# A minibinder on the surface of a glutaredoxin family protein

The binder covers a stretch of helix and several neighbouring loops on a glutaredoxin family protein from Actinomycetes. This surface mixes nonpolar side chains, including a tryptophan, with acidic groups and exposed backbone.

Target sequence: MSEKTITMYGAEWCGDCRRTKKQLTELGVDFDYIDLVVEPEKADEAKEISGRTNIPVVVYPDGSHQVEPTNPEVLAKLKYLSFV

Starting minibinder, 69 residues: GRRRRSESEDSKYFLTLIMTLRYEYGLSNDEIREILQNEEELEYIMNNYDDPEEAAAEAVRMVRERRAQ

The two are predicted to dock like this:
Amino acid sequence: MSEKTITMYGAEWCGDCRRTKKQLTELGVDFDYIDLVVEPEKADEAKEISGRTNIPVVVYPDGSHQVEPTNPEVLAKLKYLSFV
Amino acid sequence: GRRRRSESEDSKYFLTLIMTLRYEYGLSNDEIREILQNEEELEYIMNNYDDPEEAAAEAVRMVRERRAQ
């Protein structure tokens, strides 16, 4: 079993970040949340992964990512990867 | 918020601010966290400086002046 297969970079002041975090939580998907206010050193990782300077960034275990995704986009990815 | 920036623009501003503090001014992670976790100070800086590089310079002055006290 894999405990940590999805990683999300965000910040609590960010409404889009809170929305996506809520979606993953309500779907029962395990994920690691990295709050860039608490771990600002991780901002480099978020930027390197996405090639952009925006949050949220969601990283999946197959190495793919999404930047500022909508709820339907996240759901489609989760279904494609068999998380839901 | 409303007016100056969209949520997407705010997220870009935020990350640019962090990068500037770290790479241009050499702040430690503890110093950066102090700036980011002080909600009143962060809100003031983001609302009064459209350019995150200028915001970083002001944040550095505020932190350094407190420590020079």

Binder helix 1 runs past target W13, the T53–I55 loop and the P40–K47 helix, while binder helix 2 lies against target V37–E41. Every complex here is modelled, and every outcome is computed from those models rather than measured.

Substitutions always refer to the binder. Each trial starts from the baseline, the best design so far, and its substitutions carry forward only after a predicted gain.

## The target's T53–I55 loop and nearby acids

Trial 1. What does L15M/T16E/E43D do to the starting design?

Prediction: A gain, and all three enter the baseline. M15 keeps target T53 and I55 while trading N54 for A43, and E16 now reaches target T53. D43 has no steady partner. Flexible methionine may fit better than branched leucine, although its contribution is not isolated.

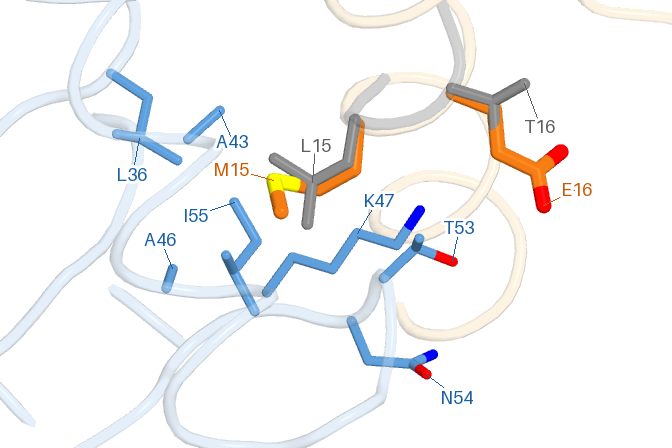
L15M/T16E near target A43, T53 and I55, with old side chains gray, new ones orange and target residues blue. In every panel, a dashed line is a polar contact in that particular model; some don't hold up in repeat predictions, and the text doesn't count them.

Trial 2. How does E7P/Q37M/A55G compare?

Prediction: The set brings a gain and joins the baseline. P7 gives up hydrogen bonds to the backbone of target G15 and D16, but removes a negative charge beside D16, plausibly easing repulsion. M37 offers target V37 a less polar neighbour, and G55 makes no lasting contact.

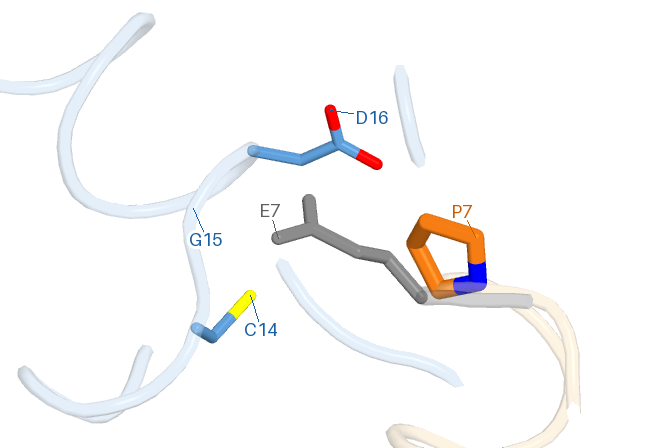
E7P beside target C14, G15 and D16.

Trial 3. What follows from D10Y/S11E/I32V?

Prediction: A loss. Binder S11 hydrogen-bonds to target N54, E68 and the I55 backbone. E11 forfeits those bonds and sits close to the target acids D16 and E68, a likely cost. Y10 and V32 keep their predecessors' partners.

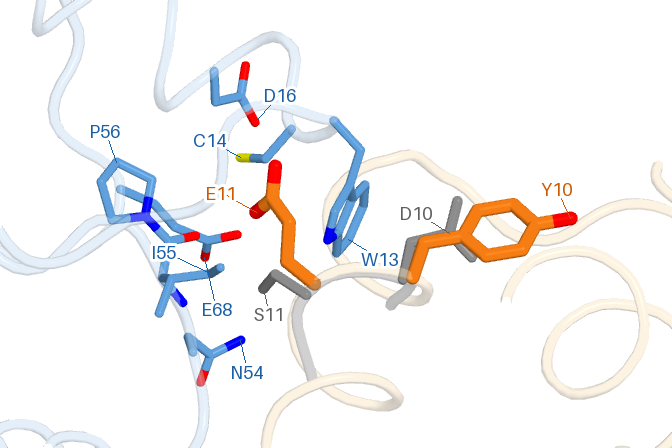
S11E/D10Y among target W13, D16, N54 and E68.

Trial 4. How does S11H/Y23K/N29Y fare?

Prediction: The loss is large. H11 drops the bond to target N54, and binder S8 and R22 each lose a backbone hydrogen bond, suggesting a displaced helix. A salt bridge from K23 to target D44 and a contact from Y29 to target P40 do not compensate.

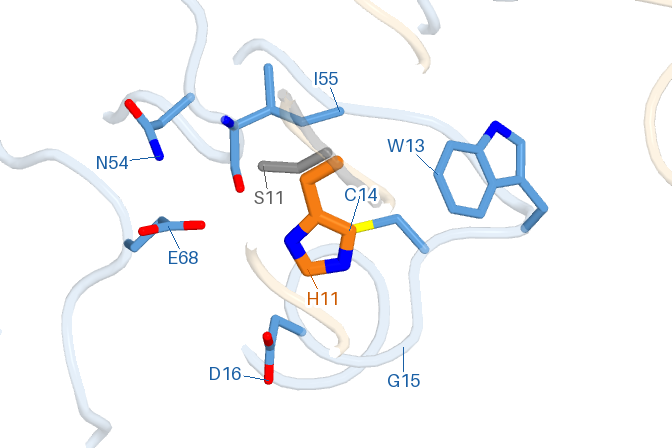
S11H with target W13, D16, N54, I55 and E68.

## The nonpolar stretch from target W13 to A43

Trial 5. What is the effect of M15H/N29F/L42Y?

Prediction: A large loss. H15 bonds to the backbone of target A43 and T53 but leaves I55, while binder M19 slips off target D44 and K47. F29 adds target P40, and Y42 leans on target W13. New polar bonds may be a poor exchange for nonpolar packing here.

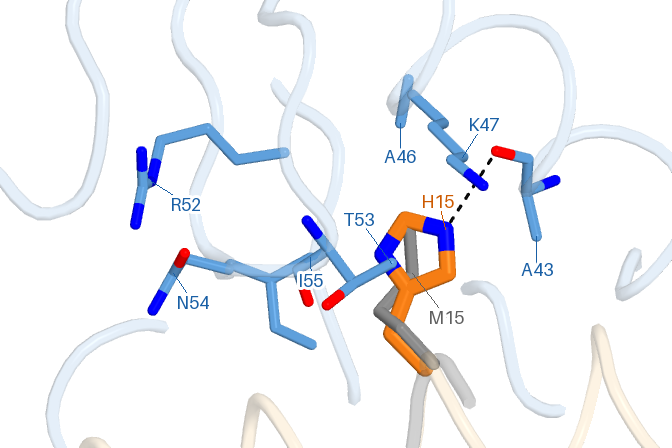
M15H amid target A43, A46, K47 and T53.

Trial 6. What happens with M15Y/R33Q/L42V?

Prediction: A large loss results, and the binder cannot be placed reliably. Tyrosine may be too bulky for the space M15 fills, and glutamine cannot reproduce binder R33's salt bridge to target E41, but neither idea can be checked against contacts.

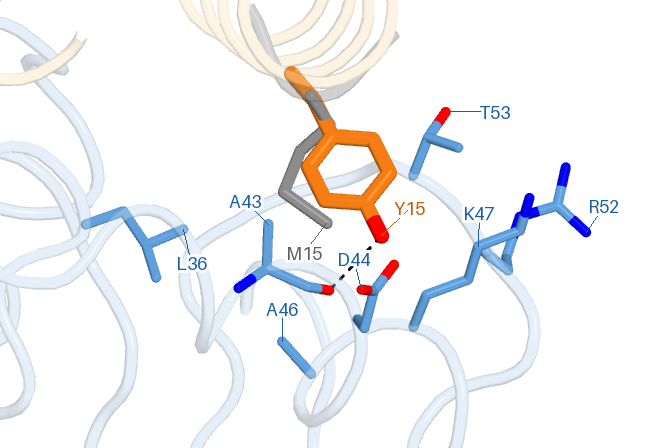
M15Y near target L36, A43 and T53.

Trial 7. Where does S8A/F14L/R33L lead?

Prediction: To a large loss, with no dependable model of the complex. In the baseline, F14 nestles among target A11, W13, L36, V37 and I55, a site leucine may underfill. The other substitutions remove polar groups that engage target N54, E68 and E41.

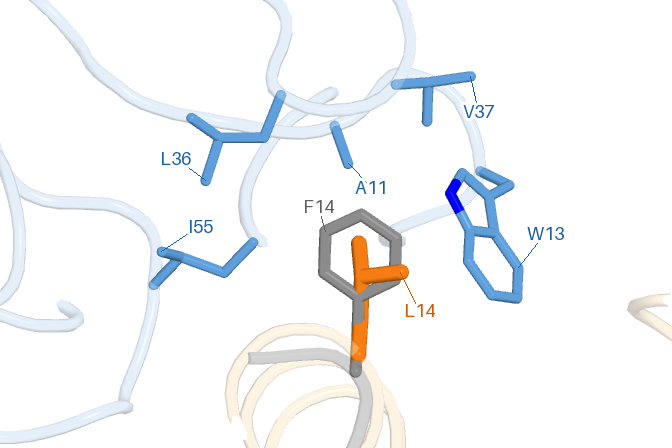
F14L with target A11, W13, L36, V37 and I55.

Trial 8. What does M15L/E16T/M19K yield?

Prediction: A loss. Restoring the starting residues at 15 and 16 undoes their respective contacts with target A43 and T53. K19 replaces methionine's packing along the target helix with a positive charge near target K47, which probably repels it.

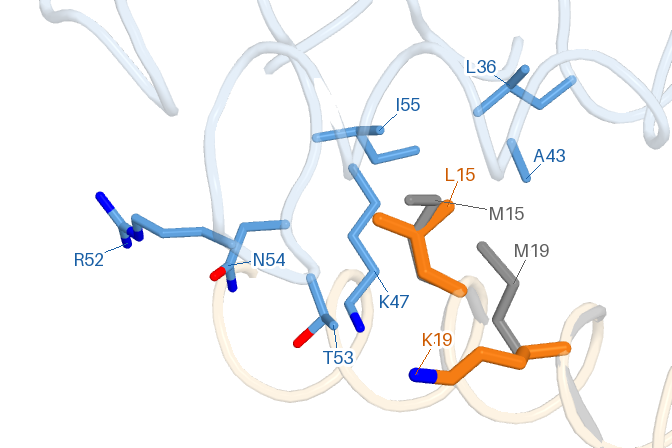
M15L/M19K beside target A43, K47 and T53.

Trial 9. How does the design respond to F14M/E16W/Y23F?

Prediction: With a large loss, and its position on the target becomes uncertain. The set removes the ring at 14 and the hydroxyl that bonds to target D44, and adds bulk near target T53. Any of these could be responsible.

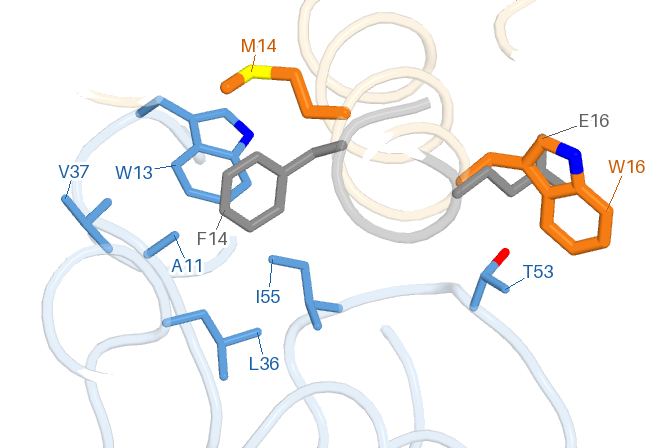
F14M/E16W near target W13, V37, T53 and I55.

## Along the target's P40–K47 helix

Trial 10. What comes of M19F/L36T/V60A?

Prediction: Little change, so the baseline stays. F19 retains target A43, D44 and K47 and adds T53. T36 leaves target P40 but bonds to the V37 backbone, and A60 lacks a steady partner. The effects may be small or may cancel.

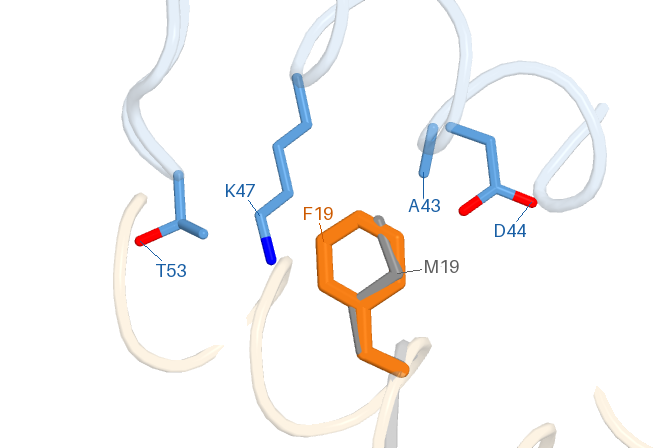
M19F against target A43, D44, K47 and T53.

Trial 11. What should be expected of M15Q/Y23W/I32V?

Prediction: A large loss. Q15 trades target A43 for L36, bringing an amide into largely nonpolar surroundings. W23 and V32 keep their partners, yet binder R22 loses its bond to target P40, and binder R33 its bridge to target E41. Polarity at 15 or bulk at 23 could disturb the fit.

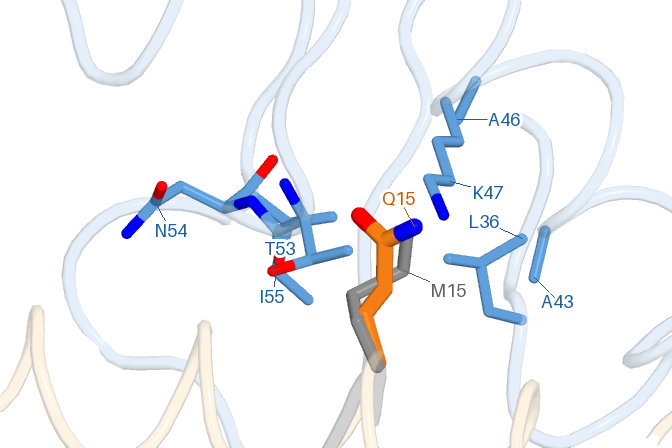
M15Q among target L36, A43, T53 and I55.

Trial 12. How does R4N/M19F/A59G turn out?

Prediction: It gives a gain and becomes the baseline. F19 again extends to target T53, while binder E16 loosens from it. Neither N4 nor G59 steadily touches the target. The ring's broader coverage may help, but the level result in trial 10 suggests that the accompanying substitutions matter too.

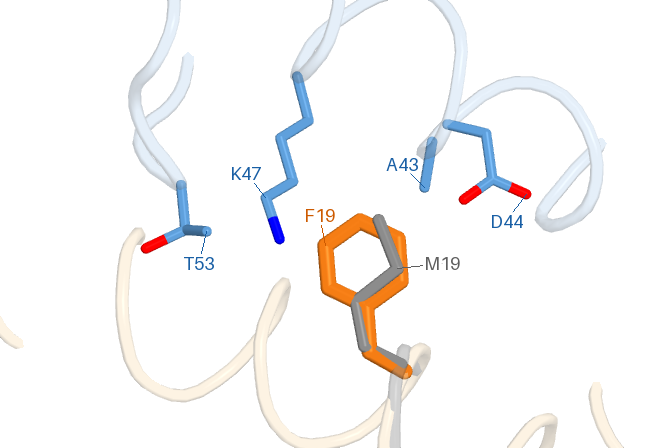
M19F alongside target A43, D44, K47 and T53.

## Target V37–E41 and the adjoining surface

Trial 13. What does E16R/I18M/L36G do?

Prediction: It causes a large loss. M18 loses isoleucine's hold on target P40 and A43, and G36 only grazes target V37. Position 16 stays marginal, so lost nonpolar packing is the likelier cause. Glycine may also loosen binder helix 2.

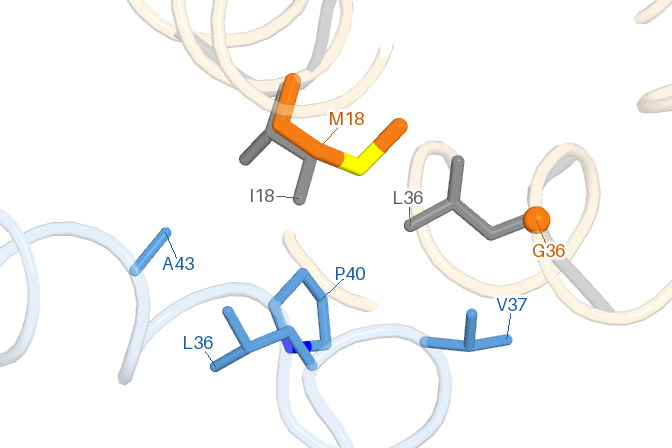
L36G/I18M near target V37, P40 and A43.

Trial 14. What is the outcome of E16V/R33Q/M37E?

Prediction: Essentially no change. Q33 still rests against target V38 and P40, without arginine's hydrogen bond or salt bridge, while V16 and E37 make little or no contact. That bridge seems dispensable, which shifts suspicion in trial 6 toward M15Y or L42V.

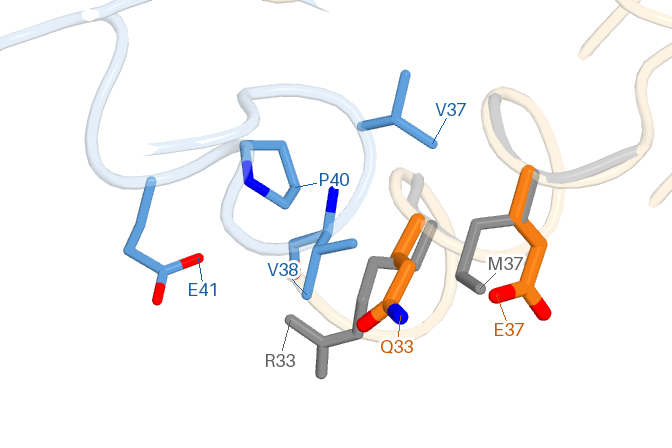
R33Q/M37E beside target V37, V38, P40 and E41.

Trial 15. How does F14W/F19Y/Y23A compare with the baseline?

Prediction: A large loss. W14 keeps the same neighbours, but Y19 retains only target K47, and A23 abandons target D44. Binder S8 and S11 also lose bonds to target N54, perhaps because the larger ring at 14 shifts helix 1.

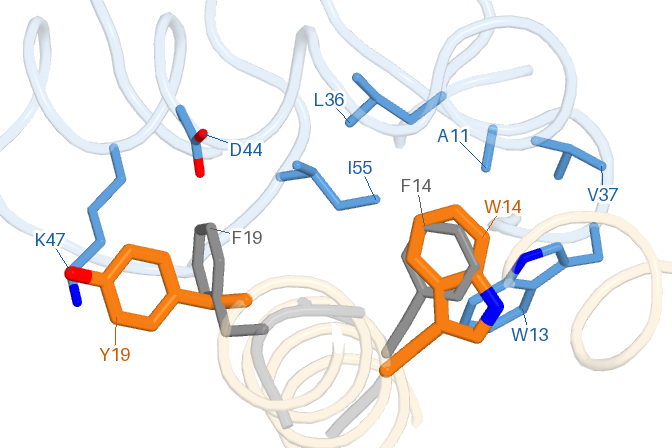
F14W/F19Y with target W13, V37, D44, K47 and I55.

Trial 16. What results from D10Y/K12Q/R33I?

Prediction: Neither gain nor loss. Y10 stays on target W13, and Q12 remains peripheral. I33 covers target V38 and P40 without a salt bridge, while binder N29 picks up a hydrogen bond to target E41. Tolerance of D10Y here supports suspecting S11E in trial 3, though I32V is not excluded.

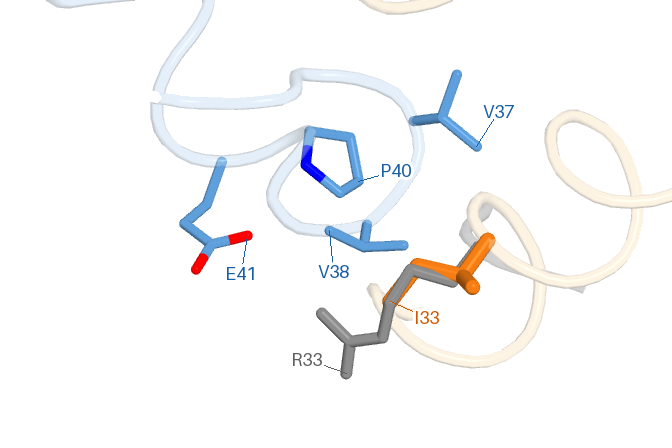
R33I near target V38, P40 and E41.

Trial 17. What happens under S8D/M15F/N29D?

Prediction: The design takes a large loss. D8 approaches target E68 and D29 approaches target E41, pairing like charges. F15 reaches more of the target, but binder S11 and F14 lose packing against target I55. Both repulsion and crowding are plausible.

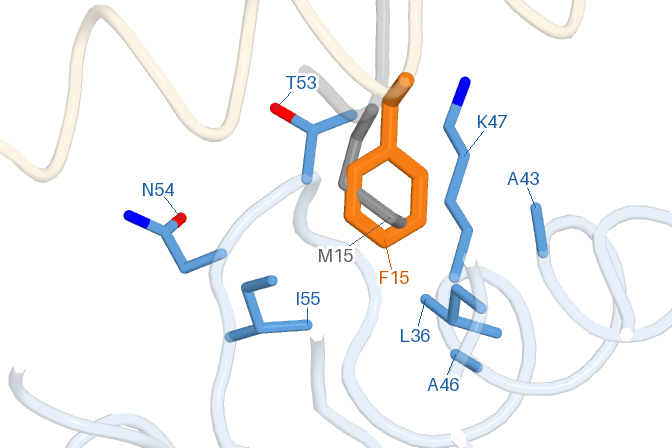
M15F amid target L36, A43, A46, T53 and I55.

Trial 18. Where does K12E/N29H/L36I leave the design?

Prediction: About level, so the baseline stands. I36 preserves leucine's contacts with target V37 and P40, H29 adds target P40, and E12 only brushes the target. Binder E16 gains a hydrogen bond to target T53 as binder R22 loses its bond to target P40.

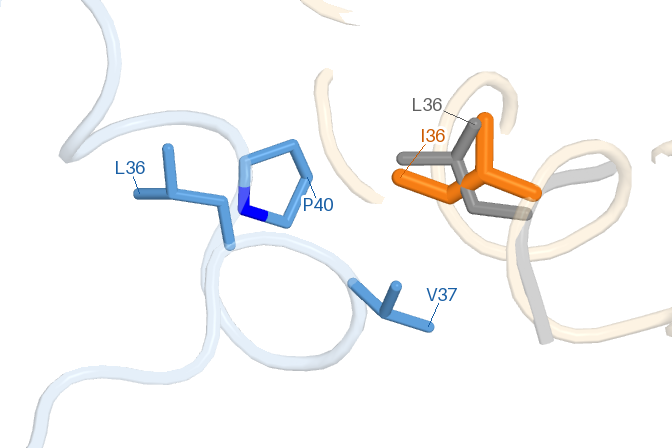
L36I beside target L36, V37 and P40.

## The whole interface

The best design comes from trial 12 and carries R4N/E7P/L15M/T16E/M19F/Q37M/E43D/A55G/A59G. It shows a large predicted gain over the start, with a confidently modelled interface.

Final sequence: GRRNRSPSEDSKYFMELIFTLRYEYGLSNDEIREILMNEEELDYIMNNYDDPEEGAAEGVRMVRERRAQ

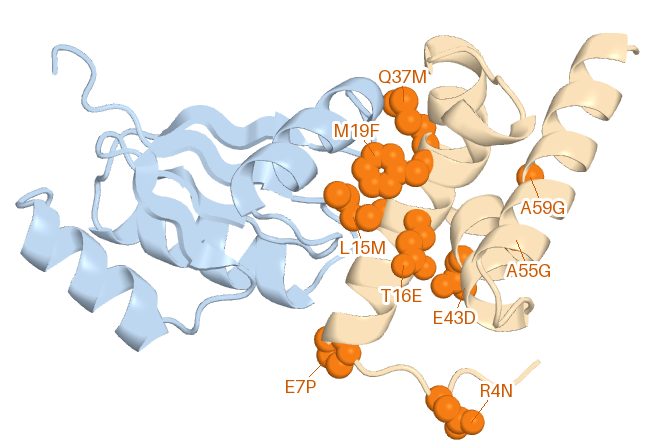
The final complex, with the target pale blue, the binder pale orange and side chains that differ from the start as orange spheres.

Because substitutions come in groups, preferences at single positions are inferences. The predictions favor a closely fitted nonpolar face on binder helix 1: phenylalanine at 14 beside target W13, methionine at 15 between target A43 and I55, isoleucine at 18, and phenylalanine or methionine at 19. Hydrogen bonds flank this face, from small serines at 8 and 11 to target N54 and E68, and from tyrosine at 23 to target D44. On binder helix 2, position 36 appears to need a side chain that reaches target V37, while 33 and 37 accept more variety.

The predictions disfavor acids facing target D16, E41 or E68, lysine facing target K47, rings or polar groups at binder position 15, and replacing binder F14 or Y23.